Target: the TetR family transcriptional regulator C-terminal domain-containing protein from Nocardia, MGQRLTRHPAPGDGDRRAARRYLLAVLAELVPLDEERHREAIVLLEVIAASRLEAAFEPVVRQMAADLRQVLTDATAATGTADPARAAAHLAALVSGLSLDAVTPHSPVDRATILTVLEHQVATL

Starting antibody Fv, heavy chain then light chain, each numbered sequentially from its first residue: VH: EVQLQESGPSLVKPSQTLSLTCSVTGDSSTRDYWSWIRKFPGNKLEYMGYIDSDGKAYYHPSLKSRISITRDTSKNQHYLQLSSVTTEDTATYYCANTDDGYWGEGTLVTVSA VL: DIVLTQSPATLSVTPGDSVSLSCRASQSIIFFLHWYQQKSHESPRLLIKYVIVRLSGIPSRFSGSGSGTDFTLSINSVETEDFGMYFCQQDYDDHLTFGGGTKLEIK

Here is the predicted structure of the unmutated complex.
């Protein structure tokens, strides 16, 4: 996951259009838009659930959450939004909700809807 | 809705400067950056550059020495200047916001002696 | 520059046929690939964003697929209004490029 995030070019200073494009690329790595991401979403859900019962999982889940929040805070800051930390928290919740919905057996959200929702949220920053 | 309209001369002589205006009307709640794109004979589309909300312009490298994109926010207009034109610059010129899919009607500019 | 190569250059079909138009990028552009239609004497019309997202008002017979470097626009059961030029466009980097286009024409 972390190596995939570094494959996307970071935006230049003051270029808000490039910053929004970069943020969208980052968000797309975090949602199940292909079979690999879908499998990762299922495994992540299982690890999070296990961390509620097994203390050994807590440090890993804590670190993953901190890393995600830092990546999103940095990416949202580049868009020029007034409160990057709050925007990052909002987008983290959105990614979690979309991922859960995408792996729900009887009513999965489709990939076009995921992209539409992400793009809309990025455009409103 | 947003409407874009290109205006300017339809005929320009070689070595002169091509100057076009894009007028933007309607609800401008969309993204505040504007692009120039041209379509050559033979249906080849070329992205020329854009100008952002701060007035900073970004140009395709092949045109950087000859192109200028500027804006006048009080008139809701932006401008293209292309210097030292040749017959190879004959094209239909569009202004656009490509992220939202808004395009002007295009204006044909012919460069000939 | 990121080069987008479209094939075929011309596709001749009868209304009712189903067709696929190819766009190949010179490097991965992930999903930053968009499809336009341009009919004679009209401005380009955005059909599909981000490979798969059809814009409002675009008929469901248009669909997109692909990722990375290889992308496809599919038209299921071509109608007479669909004939014209089709361009792919990328905005993965700071300056946008277009493919050379595919002309969809009546056989």
């Amino acid at each position: 996951m972390g190596q995939r995030l570094t494959r996307h070019p970071a935006p230049g200073d003051g270029d808000r259009r490039a910053a929004r494009r970069y943020l969208l690329a980052v968000l797309a790595e975090l949602v199940p838009l292909d079979e690999e991401r879908h499998r990762e979403a299922i495994v992540l859900l299982e690890v999070i659930a296990a961390s509620r019962l097994e203390a050994a999982f807590e440090p890993v889940v804590r670190q993953m959450a901190a890393d995600l929040r830092q990546v999103l805070t940095d990416a949202t800051a580049a868009t020029g939004t007034a409160d990057p930390a709050r925007a990052a928290a909002h987008l983290a919740a959105l990614v979690s909700g979309l991922s859960l919905d995408a792996v729900t057996p009887h009513s999965p959200v489709d990939r076009a809807t995921i992209l539409t929702v992400l793009e809309h949220q990025v455009a409103t920053l | 809705e947003v409407q874009l309209q290109e205006s300017g001369p339809s005929l320009v002589k070689p070595s002169q400067t091509l100057s076009l205006t894009c007028s933007v009307t309607g609800d401008s709640s969309t993204r505040d950056y504007w692009s120039w794109i041209r379509k050559f004979p033979g249906n080849k589309l070329e992205y020329m550059g854009y100008i952002d909300s701060d007035g900073k312009a970004y140009y395709h490298p092949s045109l950087k020495s000859r192109i200028s994109i500027t804006r006048d926010t009080s008139k809701n207009q932006h401008y293209l200047q292309l210097s030292s034109v040749t017959t190879e610059d004959t094209a239909t010129y569009y202004c656009a916001n490509t992220d939202d899919g808004y395009w002007g009607e295009g204006t044909l500019v012919t460069v000939s002696a | 520059d990121i080069v987008l190569t479209q094939s075929p250059a011309t596709l001749s079909v009868t209304p009712g046929d189903s067709v696929s138009l190819s766009c190949r990028a010179s490097q991965s552009i992930i999903f930053f690939l968009h499809w336009y239609q341009q009919k004679s004497h009209e401005s380009p019309r955005l059909l599909i964003k981000y490979v798969i997202v059809r814009l409002s008002g675009i008929p469901s017979r248009f669909s997109g697929s692909g990722s990375g470097t290889d992308f496809t626009l599919s038209i299921n059961s071509v109608e007479t209004e669909d004939f014209g030029m089709y361009f792919c466009q990328q905005d993965y980097d700071d300056h946008l490029t277009f493919g050379g286009g595919t002309k969809l024409e009546i056989k």

Every structure and every ranking described here is computed; the effects on binding are plausible, but nobody has measured them.

## Heavy-chain R31K

The substitution R31K, in CDR-H1 of the heavy chain, gives a mutant that ranks level with the parent sequence, which stays as it was. In the parent model, heavy-chain Arg31 sits near the target's Arg20, two positive charges side by side. Lys31 has no steady contact with the target. Since lysine keeps the positive charge and the contact it gives up was not a favorable one, little change in predicted binding seems reasonable.

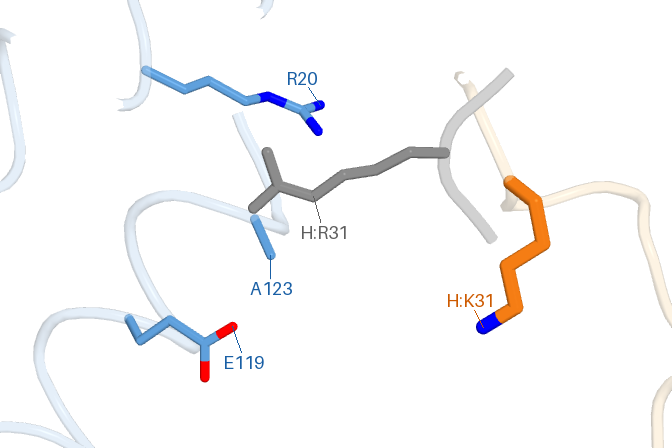
Heavy-chain R31K, with the old side chain in gray, the new one in orange and target residues Arg20, Glu119 and Ala123 in blue. The close-ups each come from a single predicted structure, whose polar contacts are dashed; the description keeps to bonds found in a majority of the models.

## Light-chain I30E

In CDR-L1 of the light chain, the substitution I30E produces a mutant that ranks higher than the parent sequence, so Glu30 is carried forward. Ile30 packs against the target's His8. Glu30 instead lies near the target's Glu29, a like-charge pairing that cannot account for the predicted gain. The neighbors offer a better clue: light-chain Phe32 and Tyr92 now pack on His8, and light-chain Phe31 adds contact with the target's Ala25. The improvement may come from this extra aromatic packing rather than from Glu30 itself.

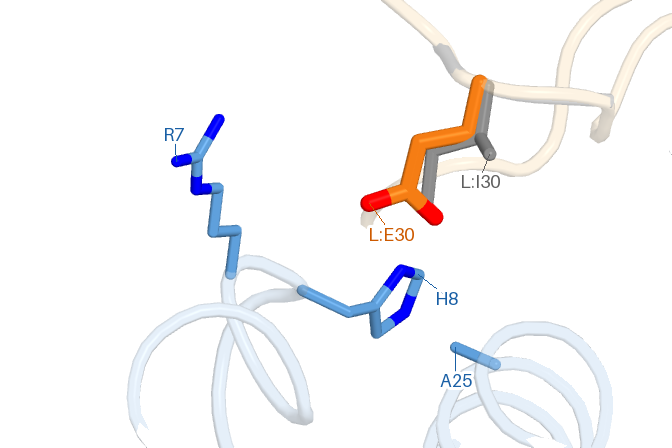
Light-chain I30E, shown with target residues Arg7, His8 and Ala25.

## Heavy-chain D54E

D54E lengthens an acidic side chain in CDR-H2 of the heavy chain, and the mutant ranks about the same as the parent sequence, which is kept. Asp54 forms a salt bridge with the target's Arg16, and Glu54 forms the same one. The two residues share a negative charge and differ by a single methylene group, so the arginine is probably served equally well by either.

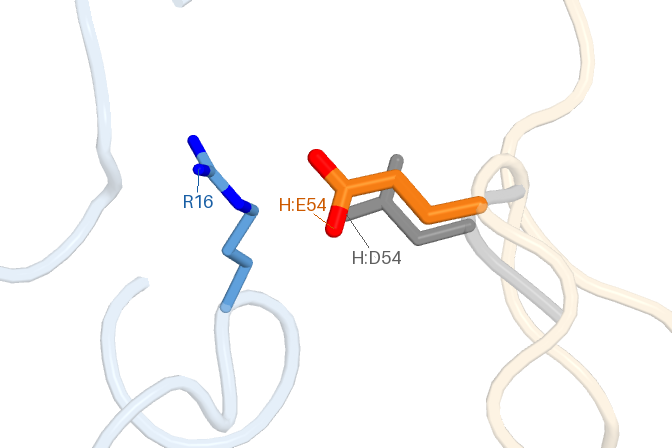
Heavy-chain D54E, shown with target residue Arg16.

## Light-chain F31G

Here the substitution is F31G, in CDR-L1 of the light chain. The mutant ranks lower, and the parent sequence remains in place. Phe31 packs on a nonpolar patch of the target made up of Leu24, Ala25, Ala28 and Leu115. Gly31 has no steady contact with any of them. Light-chain Tyr92 gains a side-chain hydrogen bond to the backbone of the target's Arg7, while heavy-chain Tyr47 loses one to Arg17. The likeliest reason for the predicted drop is the missing nonpolar bulk, because glycine has no side chain to cover the patch.

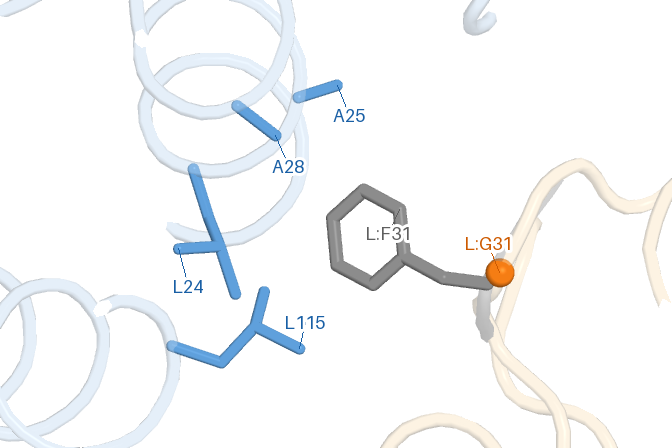
Light-chain F31G, shown with target residues Leu24, Ala25, Ala28 and Leu115.

## Heavy-chain D99R

With D99R, a charge is reversed in CDR-H3 of the heavy chain, yet the mutant holds about the same rank as the parent sequence, which goes forward unchanged. Asp99 makes a salt bridge with the target's Arg17. Arg99 turns to other partners, forming a salt bridge with the target's Glu119 and packing on Ala123. The new contacts come at a price: heavy-chain Arg31 loses its own salt bridge with Glu119, heavy-chain Thr98 its hydrogen bond to Arg17, and light-chain Phe32 its packing on His8. One ionic contact appears to stand in for another, which would fit the level result.

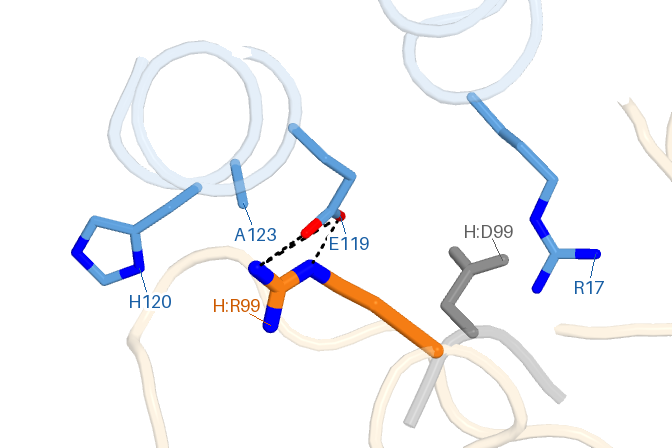
Heavy-chain D99R, shown with target residues Arg17, Glu119, His120 and Ala123.

## Light-chain D93G

D93G, in CDR-L3 of the light chain, lowers the predicted rank, and the parent sequence is retained. The residue's own contacts explain little, since Asp93 only grazes the target's Arg21 and Gly93 does the same. The differences lie next door. Light-chain Phe32 and Tyr92 both stop packing on the target's His8, and light-chain Asp94 is no longer close to the target's Asp15. Glycine makes a loop more flexible, so the neighboring aromatic residues may be held less well, though this is a tentative reading.

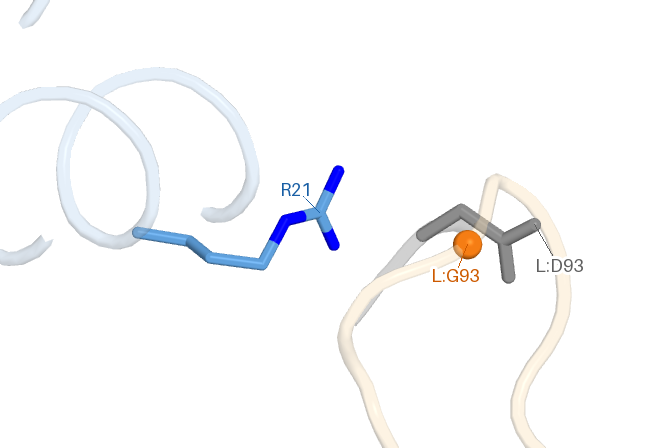
Light-chain D93G, shown with target residue Arg21.

## Light-chain I52V

The substitution I52V trims one methylene group from a CDR-L2 side chain of the light chain. The mutant is ranked on a par with the parent sequence, which stays. Ile52 packs on the target's Arg111, Ala112 and Leu115, and Val52 packs on all three as well. Around it, light-chain Val53 gains packing on Thr116 and the backbone of light-chain Gly66 gains a hydrogen bond to Arg111, while heavy-chain Arg31 loses its salt bridge with Glu119. Both side chains are branched and nonpolar, which probably makes them interchangeable here.

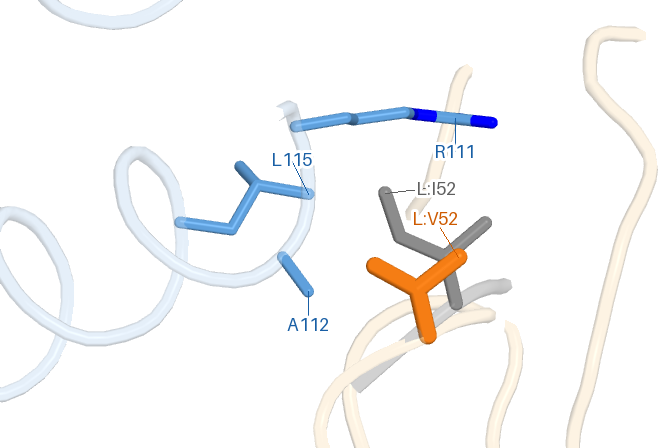
Light-chain I52V, shown with target residues Arg111, Ala112 and Leu115.

## Heavy-chain Y50Q

In CDR-H2 of the heavy chain, Y50Q swaps an aromatic ring for a smaller polar side chain. It leaves the rank about where it was, and the parent sequence is kept. Tyr50 hydrogen-bonds to the target's Asp15 and packs on Arg17; Gln50 hydrogen-bonds to Arg17 instead. Heavy-chain Asp32 gains a salt bridge with Arg20, but heavy-chain Arg31, Tyr33 and Tyr47 each lose a polar contact with the target. Glutamine can still meet the arginine through its polar group, which may be enough to hold the prediction steady.

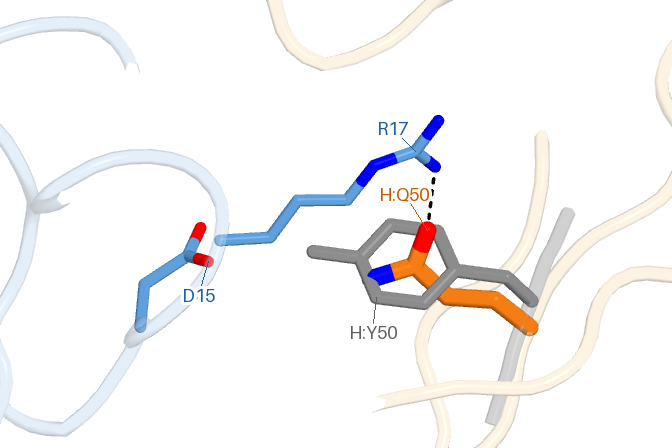
Heavy-chain Y50Q, shown with target residues Asp15 and Arg17.

## Light-chain F32Q

F32Q replaces a CDR-L1 phenylalanine of the light chain, and the mutant ranks far lower than the parent sequence, which therefore stands. Phe32 packs on the target's His8, Arg21 and Ala25. Gln32 makes only slight contact with Arg21 and Ala25 and none with His8. Some neighbors adjust, with light-chain Glu30 now packing on His8 and light-chain Tyr50 on Leu115, but these gains do not rescue the predicted binding. A polar amide is a poor substitute for a broad nonpolar ring, and that is probably the heart of it.

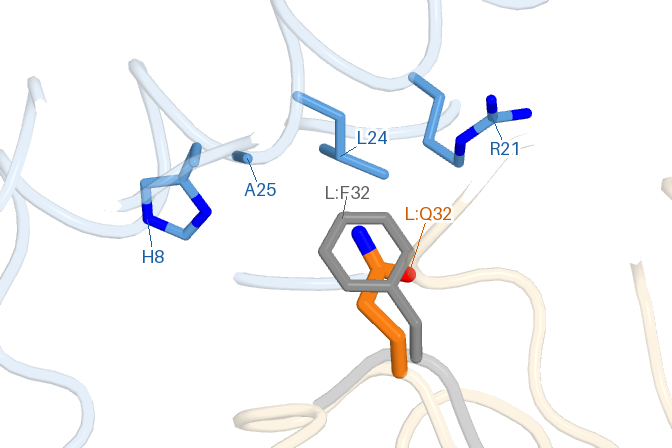
Light-chain F32Q, shown with target residues His8, Arg21, Leu24 and Ala25.

## Heavy-chain R31L

Position 31 in CDR-H1 of the heavy chain is changed again, this time by R31L. The rank barely moves, and the parent sequence is unchanged. In the current parent model, Arg31 forms a salt bridge with the target's Glu119, and Leu31 has no steady contact to replace it. Heavy-chain Tyr33 also loses a hydrogen bond to the target's Arg20, while heavy-chain Asp32 gains a salt bridge with that same arginine. This new ionic contact may offset the lost one.

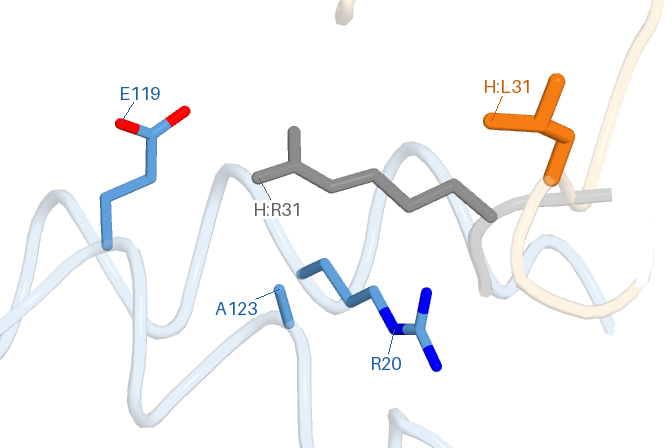
Heavy-chain R31L, shown with target residues Arg20, Glu119 and Ala123.

## Light-chain F32Y

The substitution F32Y adds just a hydroxyl group to the CDR-L1 ring of the light chain, and the mutant ranks far lower. The parent sequence is kept. Tyr32 still packs on the target's Arg21 and Ala25, and its side chain gains a hydrogen bond to the backbone of Ala25, but the packing on His8 is gone. Elsewhere, heavy-chain Tyr47 and Thr98 lose hydrogen bonds to Arg17. The contacts do not fully explain so large a predicted drop. Tyrosine and glutamine both bring a polar group to this position, which hints that it prefers a purely nonpolar ring.

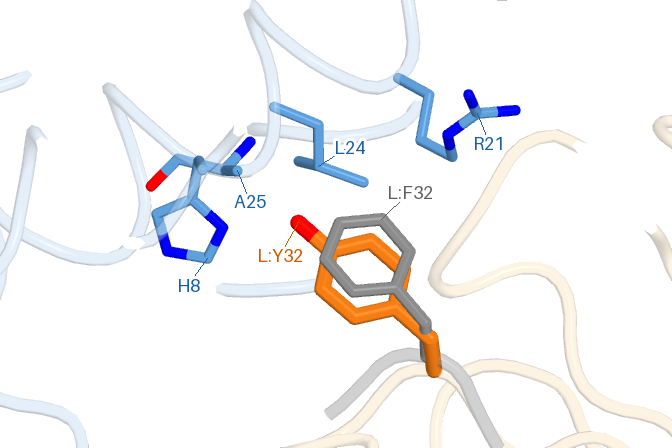
Light-chain F32Y, shown with target residues His8, Arg21, Leu24 and Ala25.

## Heavy-chain S53A

S53A removes a hydroxyl group from CDR-H2 of the heavy chain. The mutant ranks about even with the parent sequence, which stays in use. Ser53 hydrogen-bonds to the target's Arg16, and Ala53 has no steady contact. The loss may matter little because heavy-chain Asp54 still offers that arginine a charged partner.

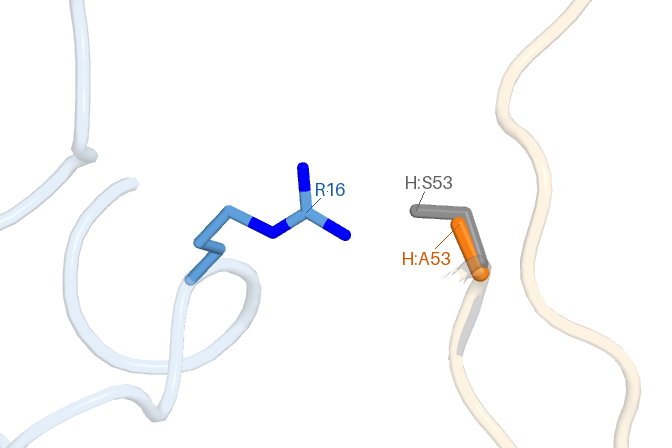
Heavy-chain S53A, shown with target residue Arg16.

## Heavy-chain R31Y

With R31Y, CDR-H1 of the heavy chain receives an aromatic residue in place of the arginine. The outcome is no clear change in rank, and the parent sequence remains. The salt bridge between Arg31 and the target's Glu119 disappears, and Tyr31 finds no steady contact of its own. Heavy-chain Asp32 again gains a salt bridge with the target's Arg20, which may compensate.

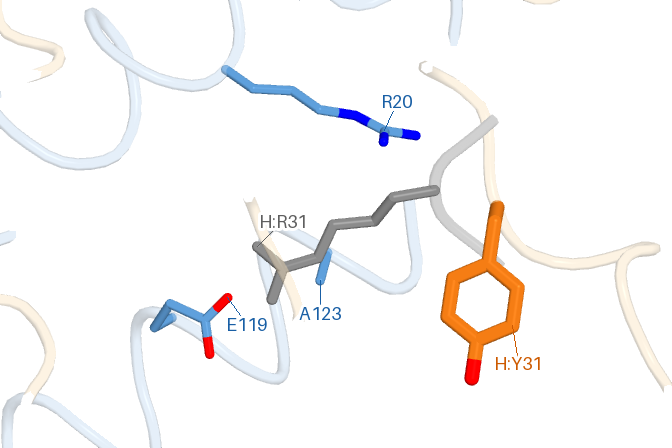
Heavy-chain R31Y, shown with target residues Arg20, Glu119 and Ala123.

## Heavy-chain Y33F

Y33F takes a hydroxyl group off a CDR-H1 ring of the heavy chain. This mutant ranks higher than the parent sequence, so Phe33 is carried forward together with light-chain Glu30. Tyr33 packs on the target's Arg17 and hydrogen-bonds to Arg20. Phe33 gives up the hydrogen bond but packs on Arg16, Arg17 and Arg20. Heavy-chain Asp32 gains a salt bridge with Arg16, while heavy-chain Arg31 loses its bridge to Glu119 and heavy-chain Tyr58 its packing on Asp15. The wider packing of a nonpolar ring over the arginine side chains probably contributes to the predicted gain.

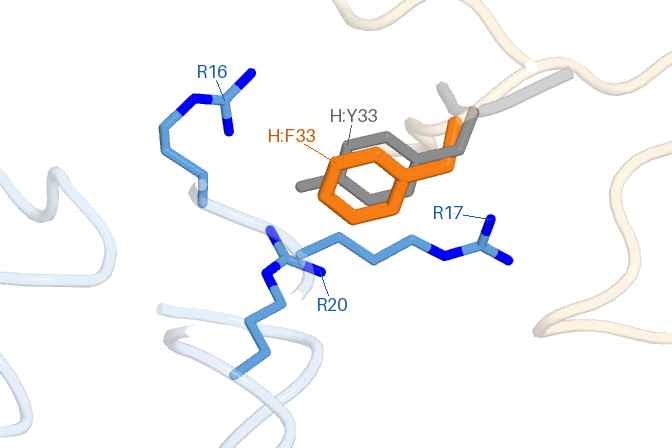
Heavy-chain Y33F, shown with target residues Arg16, Arg17 and Arg20.

## Light-chain Y92D

Y92D, in CDR-L3 of the light chain, makes for a mutant that ranks lower, leaving the parent sequence as it was. Tyr92 packs on the target's His8 and Pro9, and its backbone hydrogen-bonds to Arg21. Asp92 keeps the backbone bond but loses the packing. Heavy-chain Tyr58 picks up contacts with the target's Gly14 and Asp15, evidently without making up the difference. The small, charged aspartate lacks the aromatic surface that covers His8 and Pro9, the probable cause of the predicted loss.

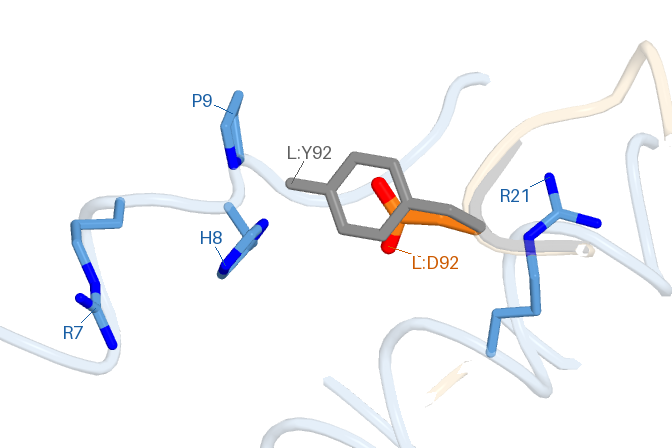
Light-chain Y92D, shown with target residues Arg7, His8, Pro9 and Arg21.

## Heavy-chain D52E

D52E extends an acidic side chain in CDR-H2 of the heavy chain, and the mutant ranks level with the parent sequence, which is kept. Asp52 and Glu52 both form a salt bridge with the target's Arg16. Glu52 also comes close to the target's Asp15, an unfavorable like-charge pairing, and heavy-chain Ser53 and Asp54 let go of Arg16. Keeping one acidic partner on this arginine may be enough to hold the rank.

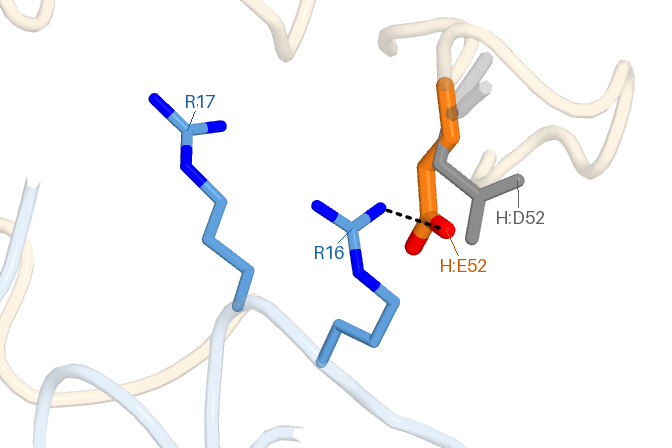
Heavy-chain D52E, shown with target residues Arg16 and Arg17.

## What this target wants from a binder

The best design overall carries two substitutions, light-chain I30E and heavy-chain Y33F. It is predicted to rank far higher than the starting antibody, with a confidently modelled interface.

Final design, heavy chain then light chain: VH: EVQLQESGPSLVKPSQTLSLTCSVTGDSSTRDFWSWIRKFPGNKLEYMGYIDSDGKAYYHPSLKSRISITRDTSKNQHYLQLSSVTTEDTATYYCANTDDGYWGEGTLVTVSA VL: DIVLTQSPATLSVTPGDSVSLSCRASQSIEFFLHWYQQKSHESPRLLIKYVIVRLSGIPSRFSGSGSGTDFTLSINSVETEDFGMYFCQQDYDDHLTFGGGTKLEIK

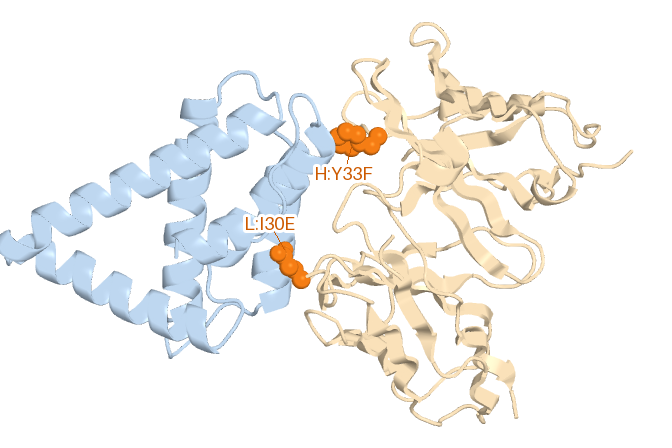
The whole final complex, with the target in pale blue, the binder in pale orange and the side chains that differ from the start as orange spheres.

The predictions favor a light chain that brings nonpolar and aromatic surface. Position 32 is the most sensitive one tested: phenylalanine is preferred, and both glutamine and tyrosine cost a great deal. Position 31 wants bulk to cover the target's Leu24, Ala25, Ala28 and Leu115, though glycine is the only alternative tried. Position 92 favors tyrosine against His8 and Pro9 over aspartate. At position 52, valine serves as well as isoleucine.

On the heavy chain, the task is to meet the target's Arg16, Arg17 and Arg20. Phenylalanine at position 33 is favored over tyrosine, and acidic residues at 52 and 54 suit Arg16, with aspartate and glutamate about equal. No single polar contact here looks decisive: S53A, Y50Q and even D99R leave the rank about level. Position 31 is just as tolerant, accepting lysine, leucine or tyrosine.

What to avoid, then, is polar groups at light-chain 32, lost bulk at light-chain 31 or 92, and glycine at light-chain 93, where the reason is less certain. Glutamate at light-chain 30 is favored over isoleucine, but its own contacts do not show why.